# Mutating a nanobody against bacterial dUTPase

The surface this nanobody covers is a patch of β-strands and neighboring loops on a bacterial deoxyuridine 5'-triphosphate nucleotidohydrolase (dUTPase). It offers exposed backbone, hydrophobic side chains and charges of both signs. All structures and binding effects described here come from computation, not measurement.

Target sequence: MNADKIMIELKIKLLDESLAMPRYQHEGDAGLDLPSRIDFTLEPGERATIPTGIAVAIPRGYAGFVLIRSGLAARHGISCVNSPGLIDADYRGEIAVIMINTDKREPLHIHRGDRIAQLVIQKVEEATLLRVKELDETARGEGGFGSTGRAS

Starting nanobody: QVQLVESGGGLVQAGGSLRLSCAASGRNLSKYSFGWFRQAQGKEREFVATILAYDGSTYYTNSVKGRFTISRDDATNTVYLQMNSLKPEDTAIYYCAALNAGGGFTAYEPDLYDYWGQGTQVTVSS

In silico complex, binder last:
């Protein structure tokens, strides 16, 4: 955190009080761990919606982003279908993780309480939209995906 | 991989009752949450009730609480909607739907349900 850090309050409702209060695992972590509310076996190629038992009240001017933990992605080929999941400041429902197992052979065995995802709280801007017929030119122009290669 | 067939719809007078059935077939049915949705003429499909796979919890839209009851019989793989004290505004096509796991907000959202029946018409006359 830098010298102008502002600590926000994040109100958390435990919809399942038998699960442990979520926390940041290490000092400086960007993400708050999200648990699975259920036991579930996610078969190869299967998509499932896994409840976390947590609801939050994100302050105005912020949004929540739900991301799969890097270990699950790297070791087990797990992803979120809507990666990242977006939690708006006015959402009060249960946070769920829409998981997919992209591994071709190995299932993932999820146990209740396992840390399956993380929630990142971030400042967001609300843009004022201005419809235009043309956009300003830039050096990059319409070039995406590394289109500024060498002339051959 | 899951097939759903609704039955039990029909014409009933206001104040009456109907019991809808949804016969489910396929593999791993115990992993699925089941829901009832309805669509009235000229309106979008709306959530009615759901029963969650992992703990059997039930949820209802406000307009049907106390009048409708969702249940499941795992021995016959059948999901029921008992509809009591029916009102003309309950007139709709009723759909059974299945969602892999599910919970929280996903129980209300029709776009997240993977499998759907063909629907059964319920008509409540005043």
């Amino acid at each position: 955190m830098n010298a102008d850090k502002i600590m926000i309050e994040l109100k958390i409702k435990l919809l399942d009080e038998s699960l442990a209060m979520p926390r940041y695992q290490h000092e400086g972590d960007a993400g708050l761990d999200l648990p699975s509310r259920i036991d579930f076996t996610l078969e190869p190629g299967e998509r499932a919606t896994i409840p976390t038992g947590i609801a939050v009240a994100i302050p105005r001017g912020y949004a929540g982003f739900v991301l799969i933990r890097s270990g699950l992605a790297a070791r087990h080929g797990i992803s979120c279908v809507n990666s990242p999941g977006l939690i708006d400041a006015d959402y009060r429902g249960e946070i769920a993780v829409i998981m997919i197992n992209t591994d071709k052979r190995e299932p993932l065995h999820i146990h209740r309480g396992d840390r399956i995802a993380q929630l990142v709280i971030q400042k967001v801007e609300e843009a004022t939209l201005l419809r235009v017929k043309e956009l300003d030119e830039t050096a990059r122009g319409e070039g995406g995906f590394g289109s500024t290669g060498r002339a051959s | 991989q899951v097939q759903l067939v609704e039955s039990g719809g029909g014409l009933v007078q206001a104040g009456g009752s109907l019991r809808l059935s949804c016969a489910a077939s396929g593999r791993n049915l115990s992993k699925y949450s089941f829901g009832w949705f309805r669509q009235a003429q000229g309106k979008e499909r709306e959530f009615v009730a759901t029963i969650l796979a992992y703990d059997g919890s039930t949820y209802y839209t406000n307009s049907v609480k106390g009048r409708f009851t969702i249940s499941r019989d795992d021995a016959t793989n059948t999901v029921y909607l008992q509809m009591n004290s029916l009102k003309p505004e309950d007139t709709a096509i009723y759909y059974c739907a299945a969602l892999n796991a599910g919970g929280g907000f996903t129980a209300y959202e029709p776009d997240l349900y993977d499998y759907w029946g063909q629907g059964t018409q319920v008509t409540v006359s005043s």

Residues are numbered sequentially along each chain, without an antibody numbering scheme.

At the start, the binder's K31 in CDR1 reaches the target's F40, T41 and E46, while Y54 in CDR2 lies against the target's R37, I38 and P51. CDR3 runs along the target strand containing T49 and extends to the target's E94. Each mutant is built on the current lead, the best design so far, and compared with it.

## Mutant 1

A101->V + G104->S + T106->E, all in CDR3, comes out behind in the prediction. In the lead, A101 rests on the target's F40, the backbone of G104 hydrogen-bonds to the target's E94, and T106 lies against the target's T49. The mutant has no reliable pose, so the effects of added bulk and added charge cannot be separated.

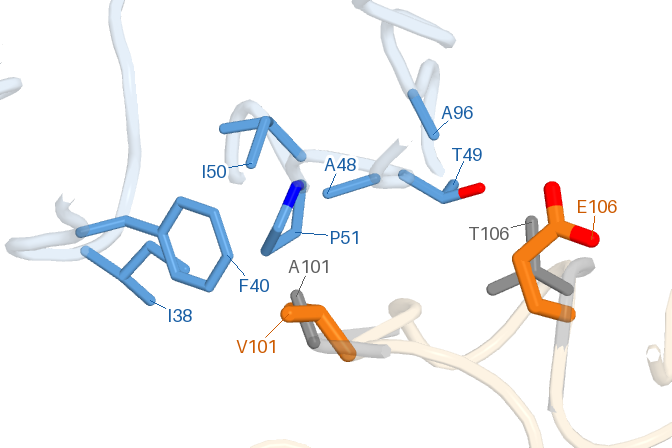
A101->V and T106->E near the target's F40, T49 and P51, with old side chains gray, new ones orange and target residues blue. Here and below, any dashes link polar atoms that lie close in one sampled model; the description keeps to bonds found in a majority of the models.

## Mutant 2

G102->S is less likely to bind, by the model. This CDR3 glycine makes a backbone-to-backbone hydrogen bond with the target's T49, and with serine the model cannot place the binder with confidence. Serine has the same backbone groups, so the loop may need glycine's small size or its freedom to bend.

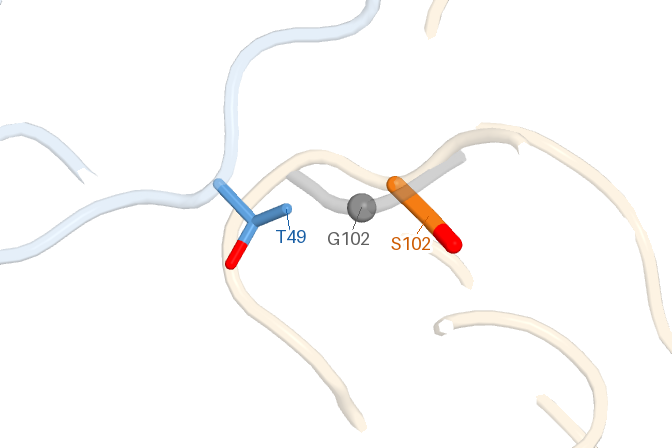
G102->S beside the target's T49.

## Mutant 3

With G102->S + G103->T + D114->N, the design falls behind in the prediction. Besides replacing the glycine paired with the target's T49, it enlarges G103, which grazes the target's P51 and E94, and neutralizes D114, which forms a salt bridge with the target's R47. No dependable pose emerges. G102->S is unfavorable alone, so this says little about the other two mutations.

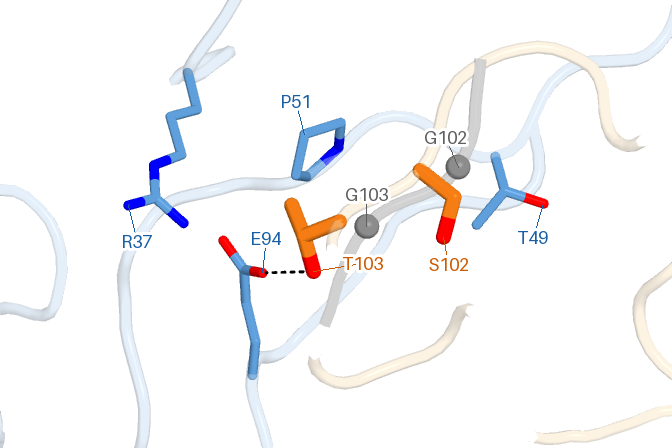
G103->T and G102->S with the target's R37, T49, P51 and E94.

## Mutant 4

F105->L leaves the prediction about level. This CDR3 phenylalanine only brushes the target's Y91 and E94. Leucine settles against the target's L15, G93 and E94, and its backbone hydrogen-bonds to E94. The extra contacts bring no clear predicted gain, and the lead keeps F105.

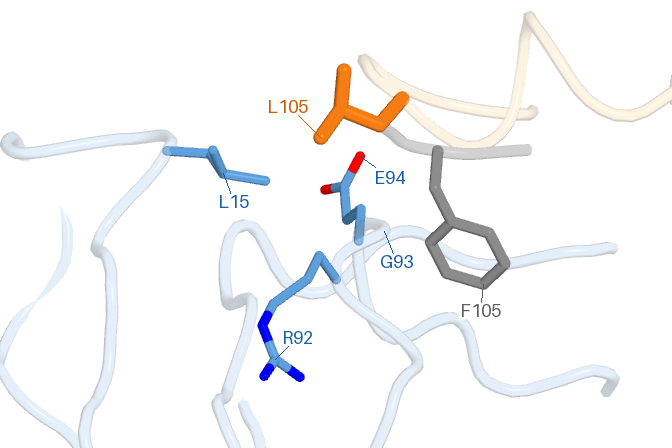
F105->L near the target's L15, G93 and E94, with the old binder laid onto the new pose.

## Mutant 5

The model finds G102->V + T106->L less likely to bind. Both CDR3 positions contact the target's T49 in the lead, G102 through its backbone and T106 by packing. Larger hydrophobic residues could crowd this spot, but the mutant's pose is too uncertain to show it.

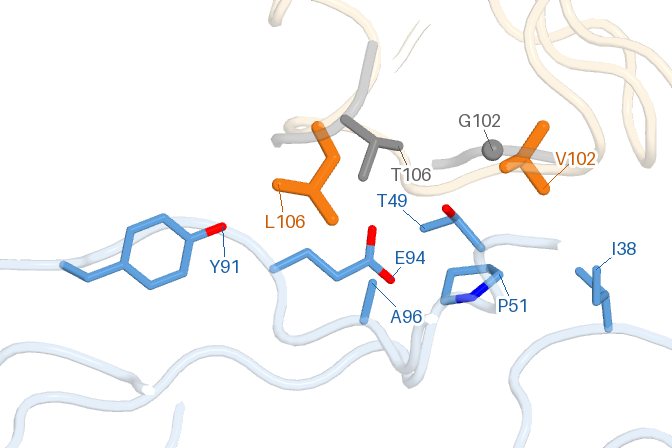
T106->L and G102->V near the target's T49, P51, Y91 and E94.

## Mutant 6

A101->P + T106->G comes out far behind in the prediction. The lead uses these residues to pack against the target's F40 and T49, respectively, and the mutant finds no settled pose. Proline restricts the backbone just before G102, while glycine removes a side chain and loosens the loop. Either could disturb CDR3.

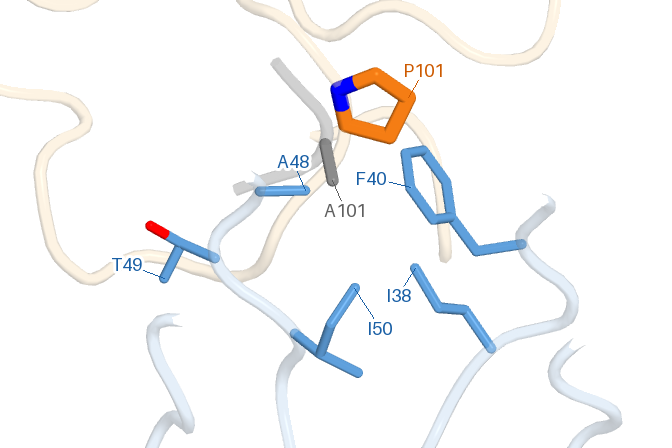
A101->P near the target's F40, A48 and T49.

## Mutant 7

K31->M is much less likely to bind, by the model. This CDR1 lysine lies on the target's F40, hydrogen-bonds to the backbone of T41 and forms a salt bridge with E46. Methionine is similarly long but has no charged, hydrogen-donating tip, and it yields no trustworthy pose. That suggests this corner of the target needs a positive partner.

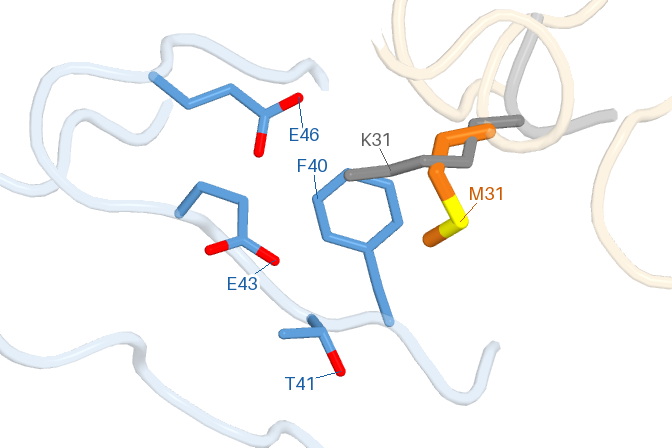
K31->M with the target's F40, T41, E43 and E46.

## Mutant 8

N100->L puts the design behind in the prediction. From CDR3, N100 hydrogen-bonds to the target's E46 and the backbone of R47, rests on A48, and pairs backbone to backbone with T49. Leucine is roughly the same shape but cannot make side-chain hydrogen bonds. Losing them probably explains why no reliable pose remains.

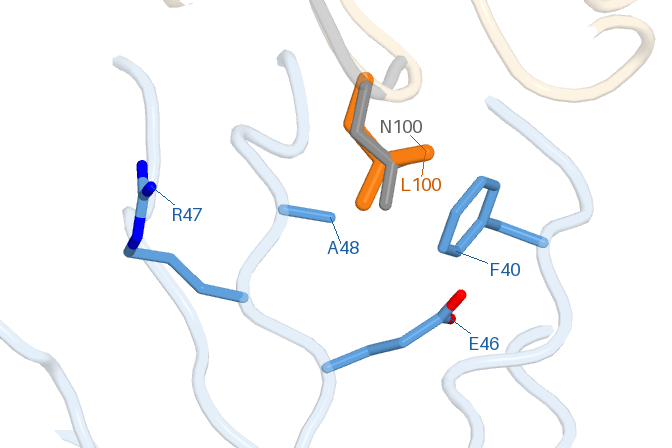
N100->L with the target's F40, E46, R47 and A48.

## Mutant 9

For Y54->D + N100->Q + G104->R, the model makes binding much less likely. In the lead, Y54 hydrogen-bonds to the target's R37 and packs against R37, I38 and P51, a surface too broad for aspartate to cover. Glutamine lengthens the side chain bonded to the target's E46 and R47, and arginine adds bulk beside the target's E94. The pose is uncertain, and no single mutation can be blamed.

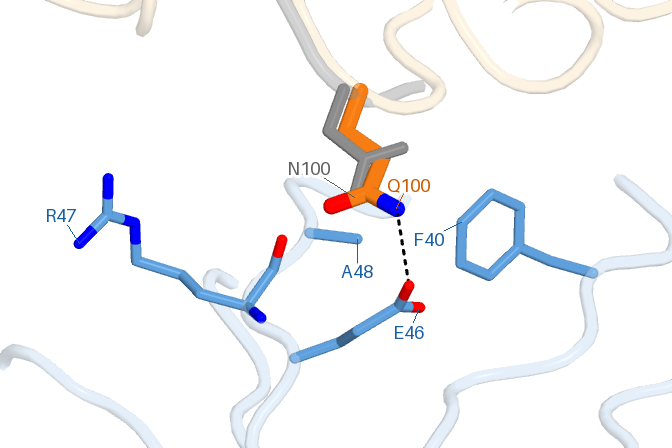
N100->Q with the target's F40, E46, R47 and A48.

## Mutant 10

A53->P + N100->R + F105->Y lands far behind in the prediction. A53 in CDR2 has no consistent target contact, and F105 only skims the target's Y91 and E94. Disrupting N100's hydrogen bonds to the target's E46 and R47 is a plausible cause, given mutant 8. Without a dependable pose, the proline and tyrosine remain suspects too.

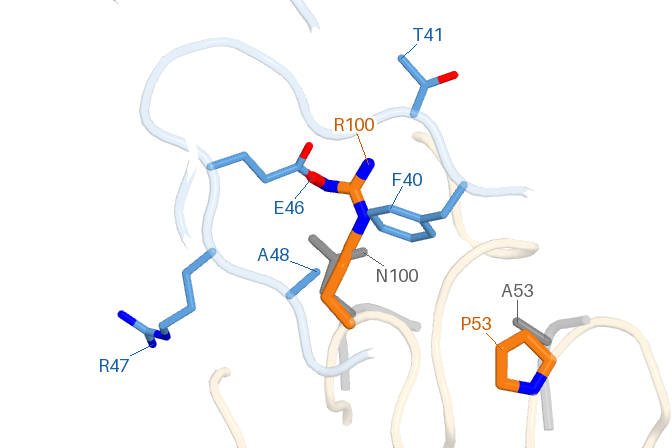
N100->R and A53->P, with the target's F40, E46, R47 and A48.

## Mutant 11

G104->S comes out far ahead in the prediction and becomes the current lead. Serine keeps the backbone hydrogen bond to the target's E94 and adds one from its hydroxyl, a good donor for a carboxylate. Next door, F105 now packs against the target's T49, P51 and E94, so serine may also steady the loop. Mutant 1 contained this same mutation, which shows how companions can mask a useful change.

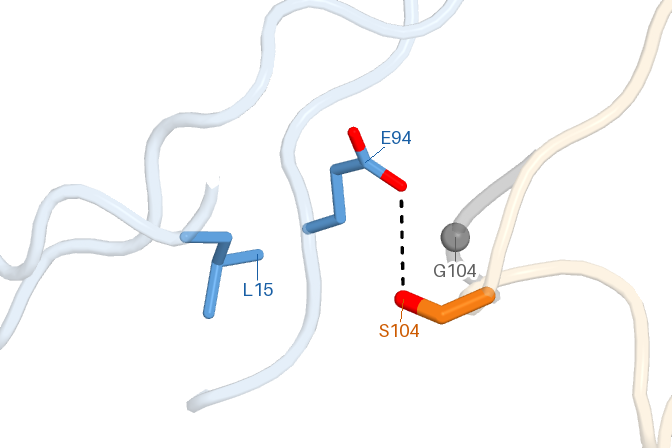
G104->S with the target's L15 and E94.

## Mutant 12

By the model, K31->S + A101->V is much less likely to bind. S31 scarcely reaches the target's F40 and loses lysine's bonds to T41 and E46. V101 spreads from the target's F40 onto I38, T49 and P51, while the binder's F105 loses its contact with P51. The lost charge, crowding by valine or both could be responsible.

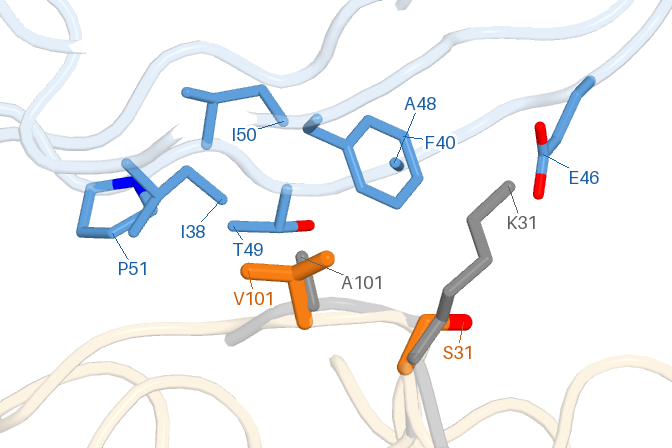
A101->V and K31->S with the target's I38, F40, E46, T49 and P51.

## Mutant 13

S104->L drops far behind in the prediction. Serine's backbone and side-chain hydrogen bonds to the target's E94 disappear, and leucine makes only glancing contact with the target's R37 and E94. F105 trades the target's T49 and P51 for L15, and Y54 also leaves P51. A bulky, nonpolar residue here seems to unsettle the surrounding interface.

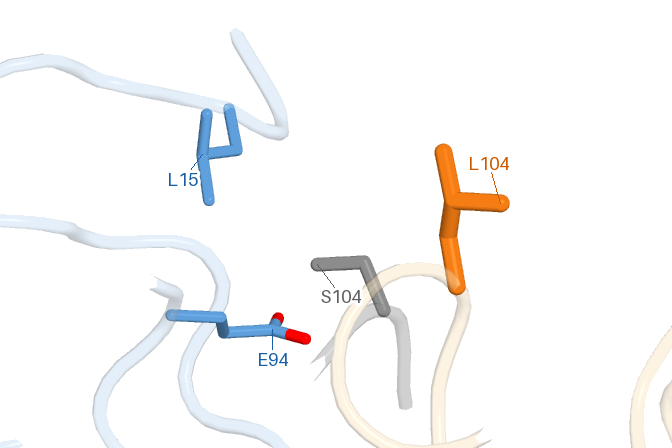
S104->L with the target's L15 and E94.

## Mutant 14

N28->R + K31->S + Y108->G is more likely to bind, by the model, and all three mutations enter the current lead. In CDR1, N28 has no consistent contact, whereas R28 hydrogen-bonds to the backbone of the target's T41, lies against E43, and forms salt bridges with E43 and E46. S31 retains only the packing on the target's F40, so arginine appears to take over lysine's polar role. Position 108 in CDR3 has no steady contact before or after, and no mutation's share of the gain is isolated.

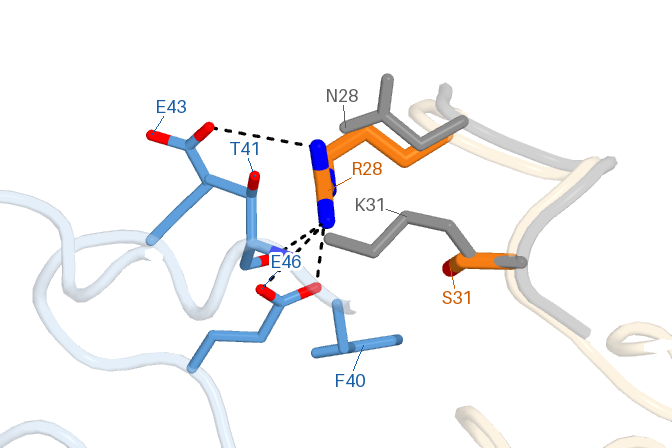
K31->S and N28->R with the target's F40, T41, E43 and E46.

## Mutant 15

R28->K + D114->S comes out ahead in the prediction, and the current lead takes both mutations. K28 keeps the bonds to the target's T41 and E46 and now lies against E46, but gives up E43. S114 loses the salt bridge with the target's R47 and hardly reaches it, while N100 gains packing on the target's F40. With salt bridges lost, the contacts do not readily explain the improvement.

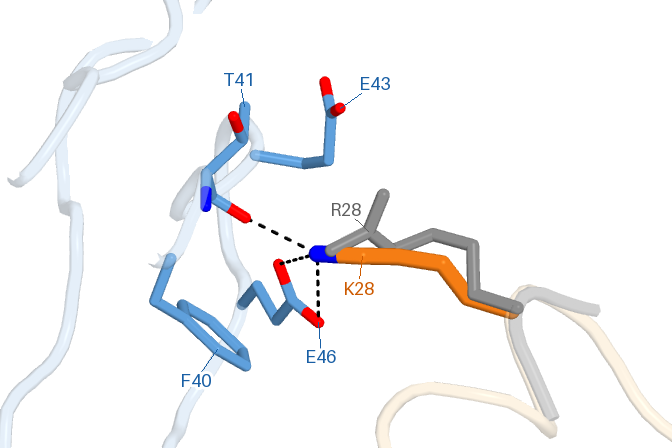
R28->K with the target's F40, T41, E43 and E46.

## Mutant 16

Y54->H + G102->R makes binding much less likely, by the model. The smaller histidine keeps the target's I38 but loses R37 and P51. R102 retains the backbone bond to the target's T49, yet N100 slips off the target's F40, and F105 off T49 and P51. The shorter ring, arginine's bulk or both may loosen the packing.

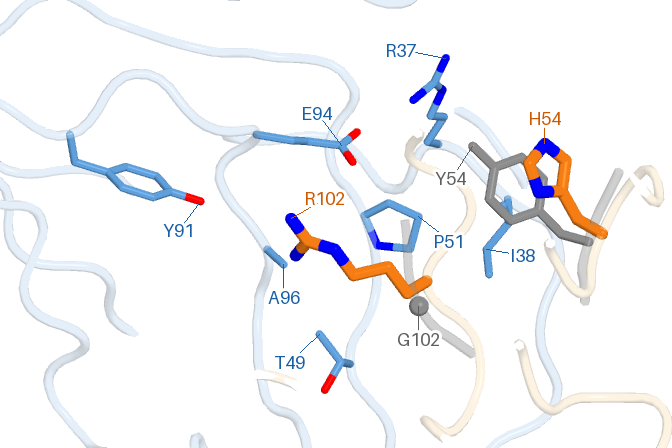
G102->R and Y54->H with the target's R37, I38, T49 and P51.

## Mutant 17

N100->G + G102->L + S104->Y finishes far behind in the prediction, with no reliable pose. It removes the amide bonded to the target's E46 and R47, enlarges the glycine paired with the target's T49, and replaces the serine bonded to the target's E94 with a large ring. Earlier single mutants suggest that all three positions are sensitive.

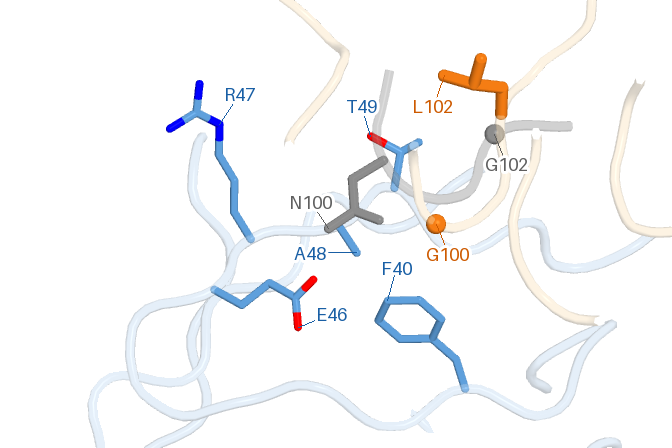
N100->G and G102->L with the target's F40, E46, R47, A48 and T49.

## The resulting design

Mutant 15 is the best overall. It carries N28->K + K31->S + G104->S + Y108->G + D114->S and comes out far ahead of the starting nanobody in the prediction, with a confidently modelled interface.

Final sequence: QVQLVESGGGLVQAGGSLRLSCAASGRKLSSYSFGWFRQAQGKEREFVATILAYDGSTYYTNSVKGRFTISRDDATNTVYLQMNSLKPEDTAIYYCAALNAGGSFTAGEPDLYSYWGQGTQVTVSS

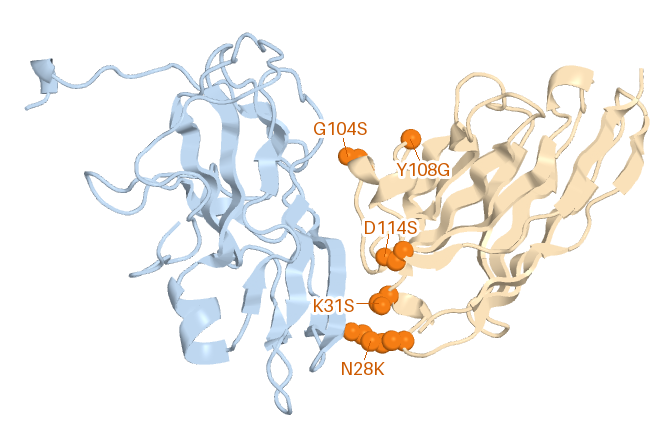
The final complex, with the target pale blue, the binder pale orange and side chains that differ from the start as orange spheres.

## What this target wants from a binder

The predictions favor a positive CDR1 side chain that reaches the target's E46 and the backbone of T41. Lysine at 31, or lysine or arginine at 28, can supply it. Mutants with no charge at either position fare much worse.

In CDR3, they favor asparagine at 100 for hydrogen bonds to the target's E46 and R47, glycine at 102 against the backbone of T49, and serine at 104 for bonding to E94. Leucine at 100 or 104 and even serine at 102 are each predicted to weaken binding, and no combination placing a larger residue at these positions comes out ahead.

Hydrophobic packing surrounds these bonds. The binder's Y54 covers the target's R37, I38 and P51, A101 rests on F40, L99 on T49, and F105 on T49, P51, E94 and A96. The predictions favor keeping tyrosine at 54 and alanine at 101, though their replacements appear only in combinations. The salt bridge to the target's R47 seems dispensable. Avoid adding bulk merely to gain contacts, since the model prefers small, well-placed residues along this stretch of CDR3.